# Editing a minibinder against a bacterial acetyltransferase

A proline at the start of a helix marks this site on a bacterial GNAT family N-acetyltransferase, offering a small nonpolar surface among charged neighbors. The binder is a 71-residue miniprotein. All structures here are computer models of the pair, and every binding outcome is a prediction drawn from them, not a measurement.

Target: MTSTLTTSTLPTSTLTTSTLSTTESTVDRERAVAALVTAFSTDPVIRWLYPDPDRYLSFFPRLVGLLGGDAFAAGTAEVSPDHTGVALWVAPDVASDDDAVAALFEESIDSCRSHAVMALLEQVVTHHPAGPVWYLPFIGVDPLVQGRGVGSRLLAAGLARADRDGLPAYLEASTPRNRALYLRHGFDVVGELRADDSPPLWPMLRLPRKDPER

Starting binder: MDKEELKESDGFAKRVGDASFSLHPWDEEKIGIIIKHGNVVIFFPIKNWKDLSFEELVEKAEELVEELLEE

Predicted structure:
Amino acid sequence: MTSTLTTSTLPTSTLTTSTLSTTESTVDRERAVAALVTAFSTDPVIRWLYPDPDRYLSFFPRLVGLLGGDAFAAGTAEVSPDHTGVALWVAPDVASDDDAVAALFEESIDSCRSHAVMALLEQVVTHHPAGPVWYLPFIGVDPLVQGRGVGSRLLAAGLARADRDGLPAYLEASTPRNRALYLRHGFDVVGELRADDSPPLWPMLRLPRKDPER
Amino acid sequence: MDKEELKESDGFAKRVGDASFSLHPWDEEKIGIIIKHGNVVIFFPIKNWKDLSFEELVEKAEELVEELLEE
């Protein structure tokens, strides 16, 4: 039997006419989000949130917008010129809208799993530093260009900004590979978050530096 | 790359003209072909991918990209 290909409505399909195709070297939010959709499709924490691909494609872009969208308007997103690498750096004075994230999960997560997802969200919120930090909710590199140091360069660019501000940087690592990358850039693991059968999530903190390192 | 390496990677990707595709294992029975062209992202699940070689998966993905670009 020939399976019908899914016609999953991608969140960007209706936006193609509202976002002019850019031939200029500018940050295009929709292209950046598309890159993150590609990069996070195998992320274990995101896959645990959205094991069904239709839900992933429908709701993950909205999660990106809620947690990292302010980086675009503030000009603090680091995006490679070809939009294959994206890091959404959220400025220290931007508060996350935890109620909106919870509302998204109430809409997007099956009721039988809602308790576990909300328990993880509560831990994420509780462990977020109380003081000002540069927050990195999403960094991703399209598999097309992996292994070329793109992720390290996008990470370093935001960390340089944190160092100029004299402020810490904060994130939650979702894979051992990314945790190793963050350790090499001066982050330290400051916790391990789990809810029910979720994979682990590692909050990590980096103190600002006065002496730039390579 | 073989299918075992693909399962443990962040995916395989290849450029086709102005577009690209990537292959992302989804579960034991499905693999996702994600096609990206500018800000448009399209997902195609391929069921029973265990019956296909890696080369066959790549060829199928290339055909899908070419079909989409012809429109």

The proline is the target's P53. Binder W26 lies against it and target S41, R47 and Y56, and hydrogen-bonds to R47 and the P51 backbone. The binder's fourth strand runs beside the target's N-terminal segment. Binder K36 forms a salt bridge with target D142, while binder A13 rests on target P143 and L144. Edits always refer to the binder, and each candidate is built from and compared with the current lead.

## I34L + V41N + I46P

I34L + V41N + I46P underperforms the starting design in silico. Binder L34 gains packing on target T38 and binder P46 reaches target P53, but N41 keeps only target A34, losing L10. A polar amide probably suits that nonpolar spot poorly, and proline removes a backbone hydrogen-bond donor from the strand.

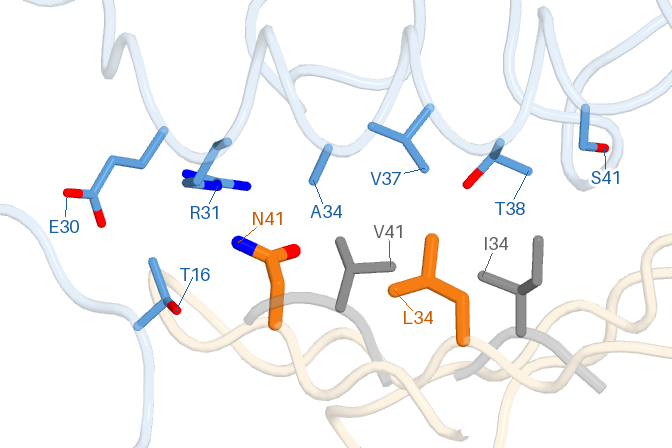
V41N and I34L near target A34, V37 and T38, with old side chains gray, new ones orange and target residues blue. In every panel, a dashed line is a polar contact in that particular model; the text counts only contacts that most of the models share.

## W26Y + K36Y + V41E

The calculation strongly disfavors W26Y + K36Y + V41E, and finds no reliable pose. The edits shrink the ring on target P53, remove the charge facing target D142 and put an acid at a nonpolar contact. Any could be responsible.

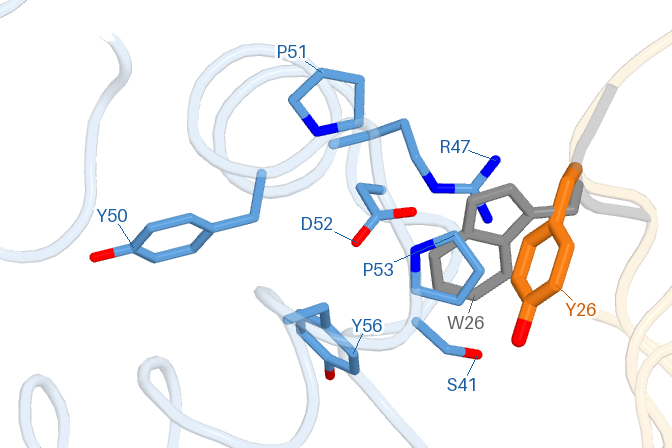
W26Y overlaid on the earlier pose, near target R47, P53 and Y56.

## A13V + R15L + I46V

A13V + R15L + I46V scores far below the current lead, with no dependable placement on the target. Binder A13 and R15 both lie on target L144 in the lead, and a branched valine may not fit where alanine does.

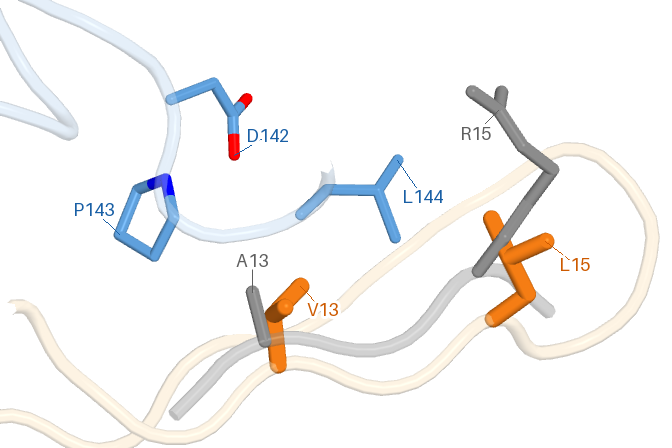
A13V and R15L beside target P143 and L144.

## A13I + V41L + F44A

A13I + V41L + F44A is predicted to bind much worse, and its pose is uncertain. Two small interface side chains grow, while the ring touching target L5 disappears. Both crowding and lost packing are plausible.

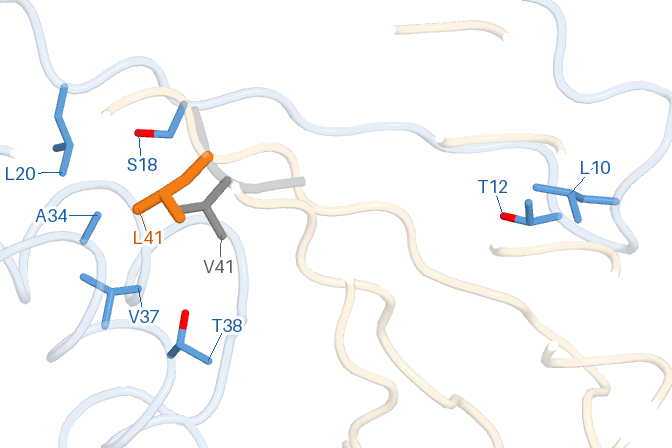
V41L near target L10, A34 and V37.

## N39K + F43M + P45V

N39K + F43M + P45V outperforms the starting design in silico and becomes the current lead. Binder K39 keeps the contact with target E30 and adds a salt bridge to D28, a good charge match. Binder M43 and V45 give up side-chain packing on target T6, but M43 retains P53 and L57, and V45 joins it on P53. Valine also suits a strand better than proline, though no single edit can take the credit.

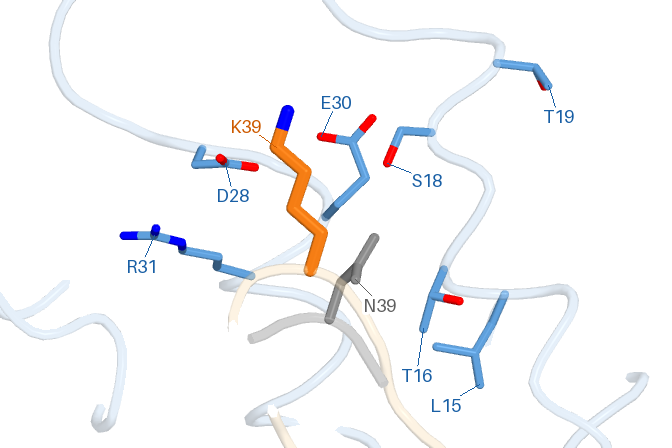
N39K near target D28, E30 and R31.

## W26Y + K60W

W26Y + K60W is predicted to be deleterious. Tyrosine still touches target R47 and P53 but loses S41, Y56 and both of tryptophan's hydrogen bonds. Binder W60 picks up target M1, apparently too little to compensate.

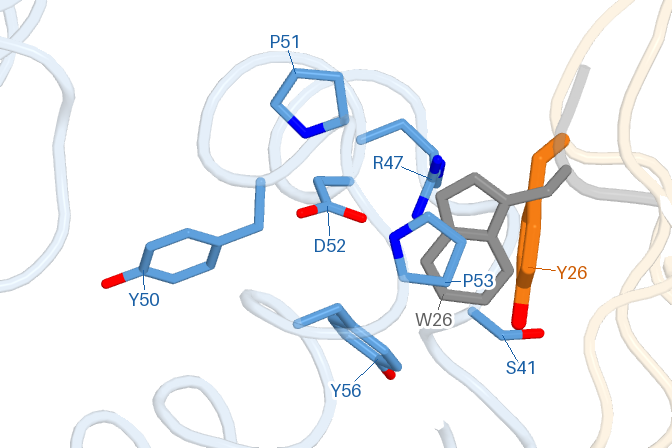
W26Y among target S41, R47, P53 and Y56.

## H24V + F44Y + E66K

H24V + F44Y + E66K is predicted to be neutral, so the current lead stays. Valine keeps histidine's packing on target S41 but drops the hydrogen bond and the T38 contact. Neither binder Y44 nor K66 engages the target consistently.

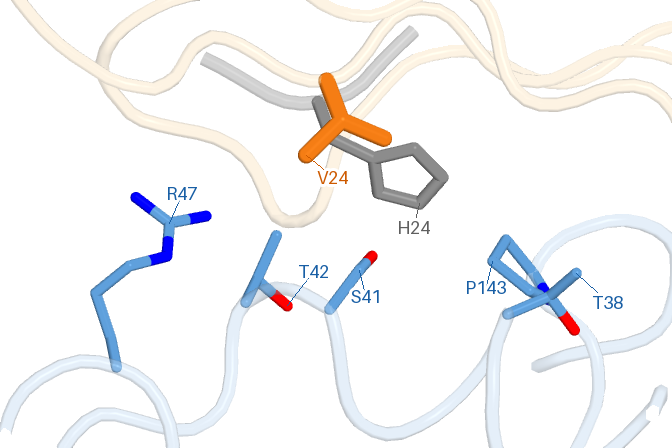
H24V near target T38, S41 and T42.

## E8D + K36E

E8D + K36E scores below the current lead. Binder position 8 makes no lasting target contact either way. Binder E36 gains a hydrogen bond to target T38 but puts a negative charge near D142, replacing a salt bridge with likely repulsion.

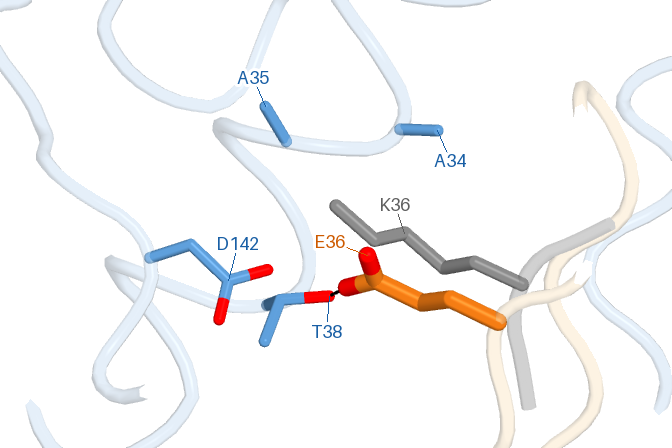
K36E near target A34, T38 and D142.

## D10S + A13N + K39R

D10S + A13N + K39R underperforms by a wide margin in silico, and the binder shifts. Binder S10 loses aspartate's salt bridge to target R177, and R39 touches target E30 and R31 without bridging to D28. Binder N13 still contacts target P143 and L144, so the lost charge pairs are the more visible cost.

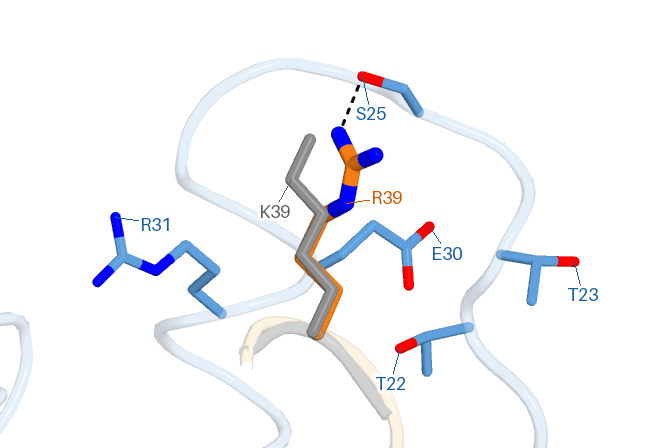
K39R near target E30 and R31, with the old binder overlaid on the new pose.

## W26D + V41W + I46N

W26D + V41W + I46N is heavily disfavored by the calculation, which cannot place it with confidence. Aspartate can hardly replace tryptophan's broad surface on target P53, and the new tryptophan may be too large beside target A34.

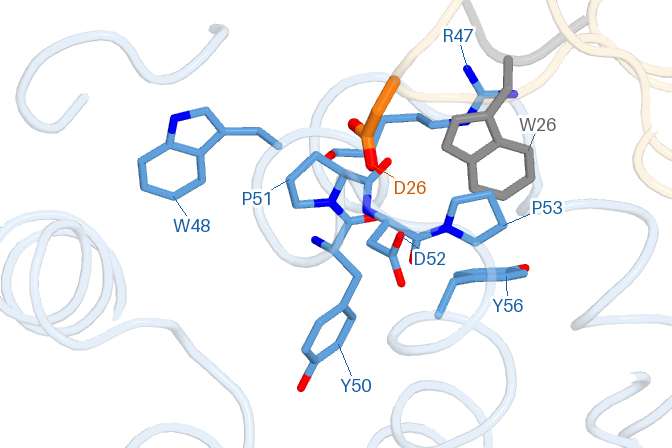
W26D overlaid on the earlier pose, near target R47, P53 and Y56.

## E8Q + K36Y + D51R

E8Q + K36Y + D51R scores far below the current lead, in a displaced pose. Binder positions 8 and 51 lack stable target contacts before and after. Suspicion falls on Y36, which only grazes target T84 and D142, giving up the salt bridge and the A34 packing.

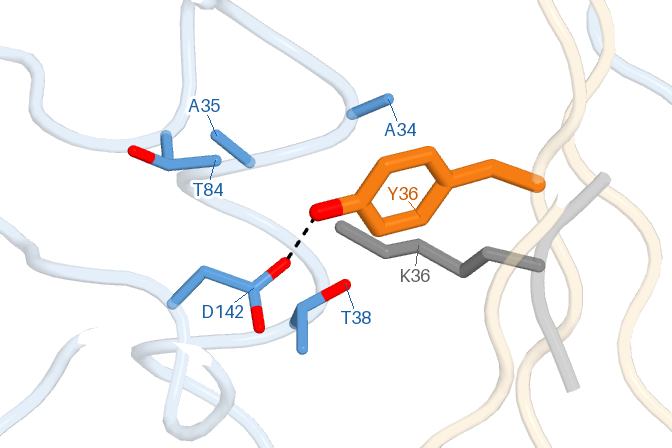
K36Y near target A34, T84 and D142.

## A13L + K36M + V45Y

A13L + K36M + V45Y is predicted to be strongly deleterious, and no convincing pose emerges. Methionine has roughly lysine's reach but no charge for target D142, and the other edits add bulk against target P143 and P53.

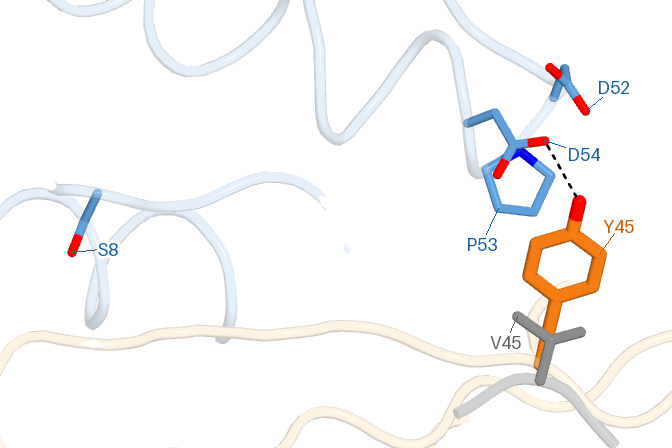
V45Y near target D52, P53 and D54.

## H24V + I34L

The calculation favors H24V + I34L, making it the current lead. Binder V24 again keeps target S41, while L34 packs on T38, which isoleucine only brushed. Binder S20 and W26 gain target L144 and D52, respectively. Leucine may cover the surface histidine vacates, which could explain why H24V was part of a neutral candidate without it.

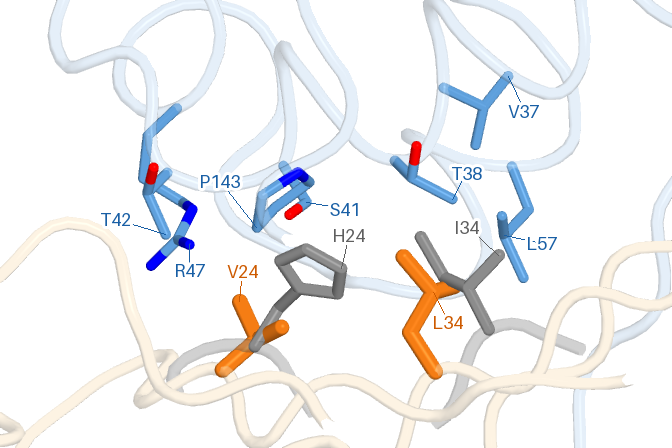
H24V and I34L near target V37, T38 and S41.

## V24F + F44Y + V45Y

V24F + F44Y + V45Y is predicted to bind far worse. Binder F24 adds target T42, Y45 stays on target P53, and Y44 loses target T7. These modest changes do not explain so large a drop, though rings replacing two valines may strain the fit.

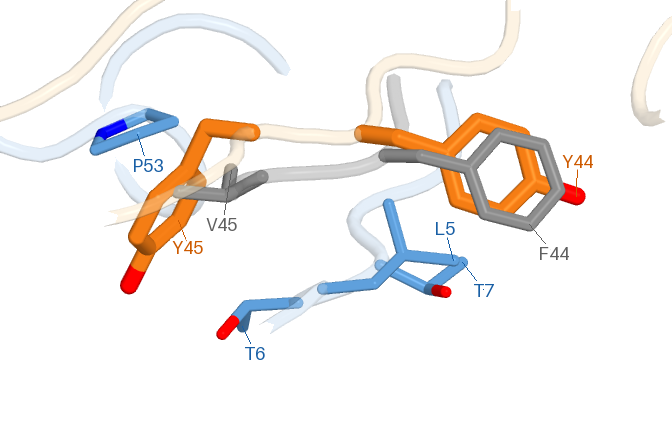
V45Y and F44Y near target L5, T7 and P53.

## S22T + F44Y + K47E

S22T + F44Y + K47E scores above the current lead and replaces it. Binder T22, one methyl larger, now packs on target P143. Binder Y44 touches both target L5 and T7, unlike in earlier candidates, so its contribution seems to depend on context. Binder E47 hydrogen-bonds through its backbone to target S3 and T4, suggesting that better strand pairing matters more than the charge itself.

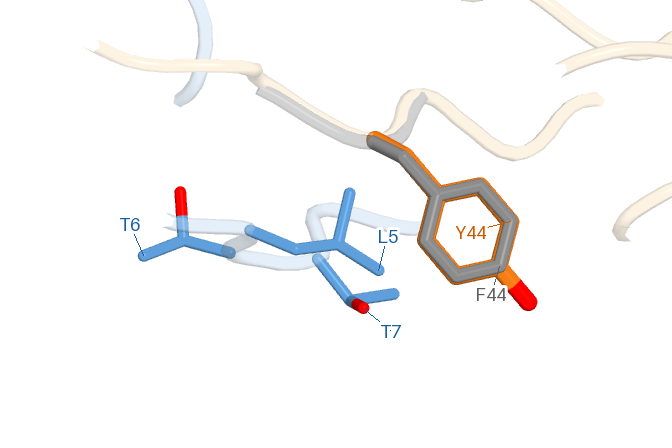
F44Y beside target L5, T6 and T7.

## R15E + K36Y

R15E + K36Y falls far below the current lead in silico. Binder E15 and Y36 retain target L144 and A34, respectively, but the D142 salt bridge is gone. Packing on target T38, L10 and T9 also lapses, suggesting a wider loosening.

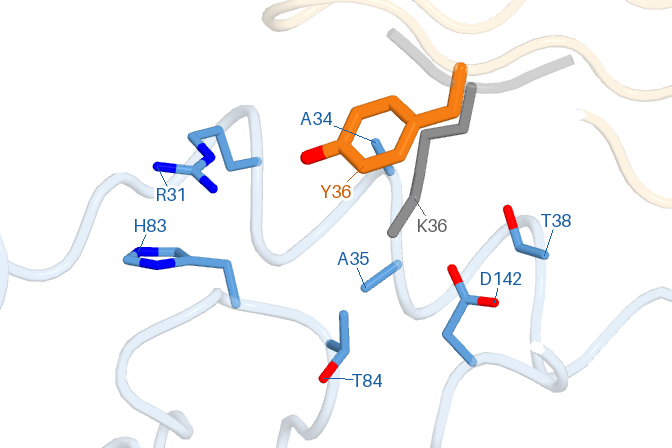
K36Y near target A34, T38 and D142.

## K3L + G11S + G32V

K3L + G11S + G32V is predicted to be beneficial and is carried forward. Binder V32 supplies a nonpolar side chain against target P53, where glycine had none, and is the likeliest contributor. Binder L3 has no regular target contact, and S11, like glycine, only skims target T42 and P143. Elsewhere, contacts with target T42, S41 and P53 are gained, while ones with D52 and T38 are lost.

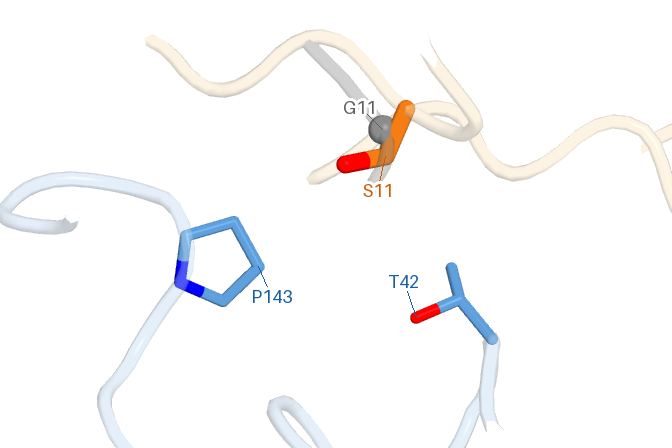
G11S near target T42 and P143.

## K30E + I42Q + L52Y

K30E + I42Q + L52Y scores level with the current lead, which is retained. Binder E30 eases off target P53, Y52 leaves target S3, and Q42 loses already faint contacts. Backbone hydrogen bonds to target S8 and L10 also disappear, and the contacts do not explain why this costs so little.

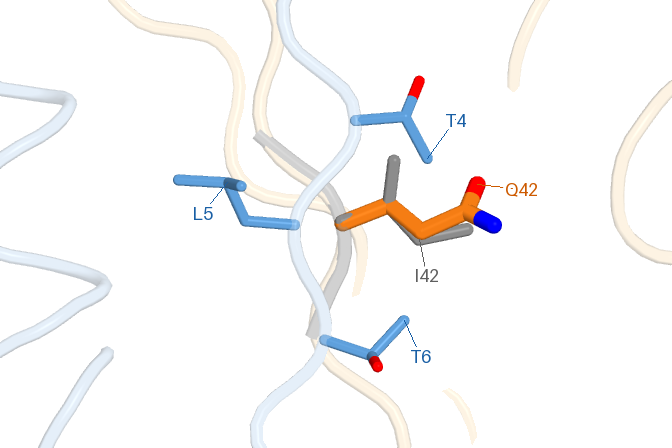
I42Q near target T4, L5 and T6, with the old binder overlaid on the new pose.

## The resulting design

The best design combines K3L + G11S + S22T + H24V + G32V + I34L + N39K + F43M + F44Y + P45V + K47E. It is predicted to bind far better than the start, with a confidently modeled interface.

Final binder: MDLEELKESDSFAKRVGDASFTLVPWDEEKIVILIKHGKVVIMYVIENWKDLSFEELVEKAEELVEELLEE

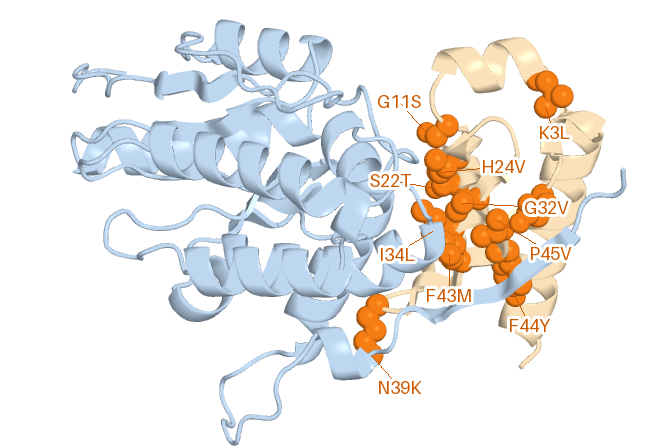
The final complex, with the target pale blue, the binder pale orange and side chains changed from the start as orange spheres.

## What this target wants

The predictions favor nonpolar packing around target P53: tryptophan at binder position 26, supported by V32, M43 and V45. They also favor a strand along the target's N-terminus, with binder residues 41, 43, 45 and 47 pairing through their backbones with target L10, S8, T6 and T4, and Y44 covering L5 and T7.

Lysine is preferred at binder position 36, facing target D142, and at 39, near the acidic D28 and E30. Compact side chains suit binder positions 13 and 22 on target P143, 24 on S41, and 41 on L10 and A34.

The calculations argue against replacing binder W26, removing the positive charge at 36, enlarging A13, making V41 polar or bulky, or putting tyrosine at 45. Every candidate with such an edit scores lower, although each carries other edits too, so these remain inferences.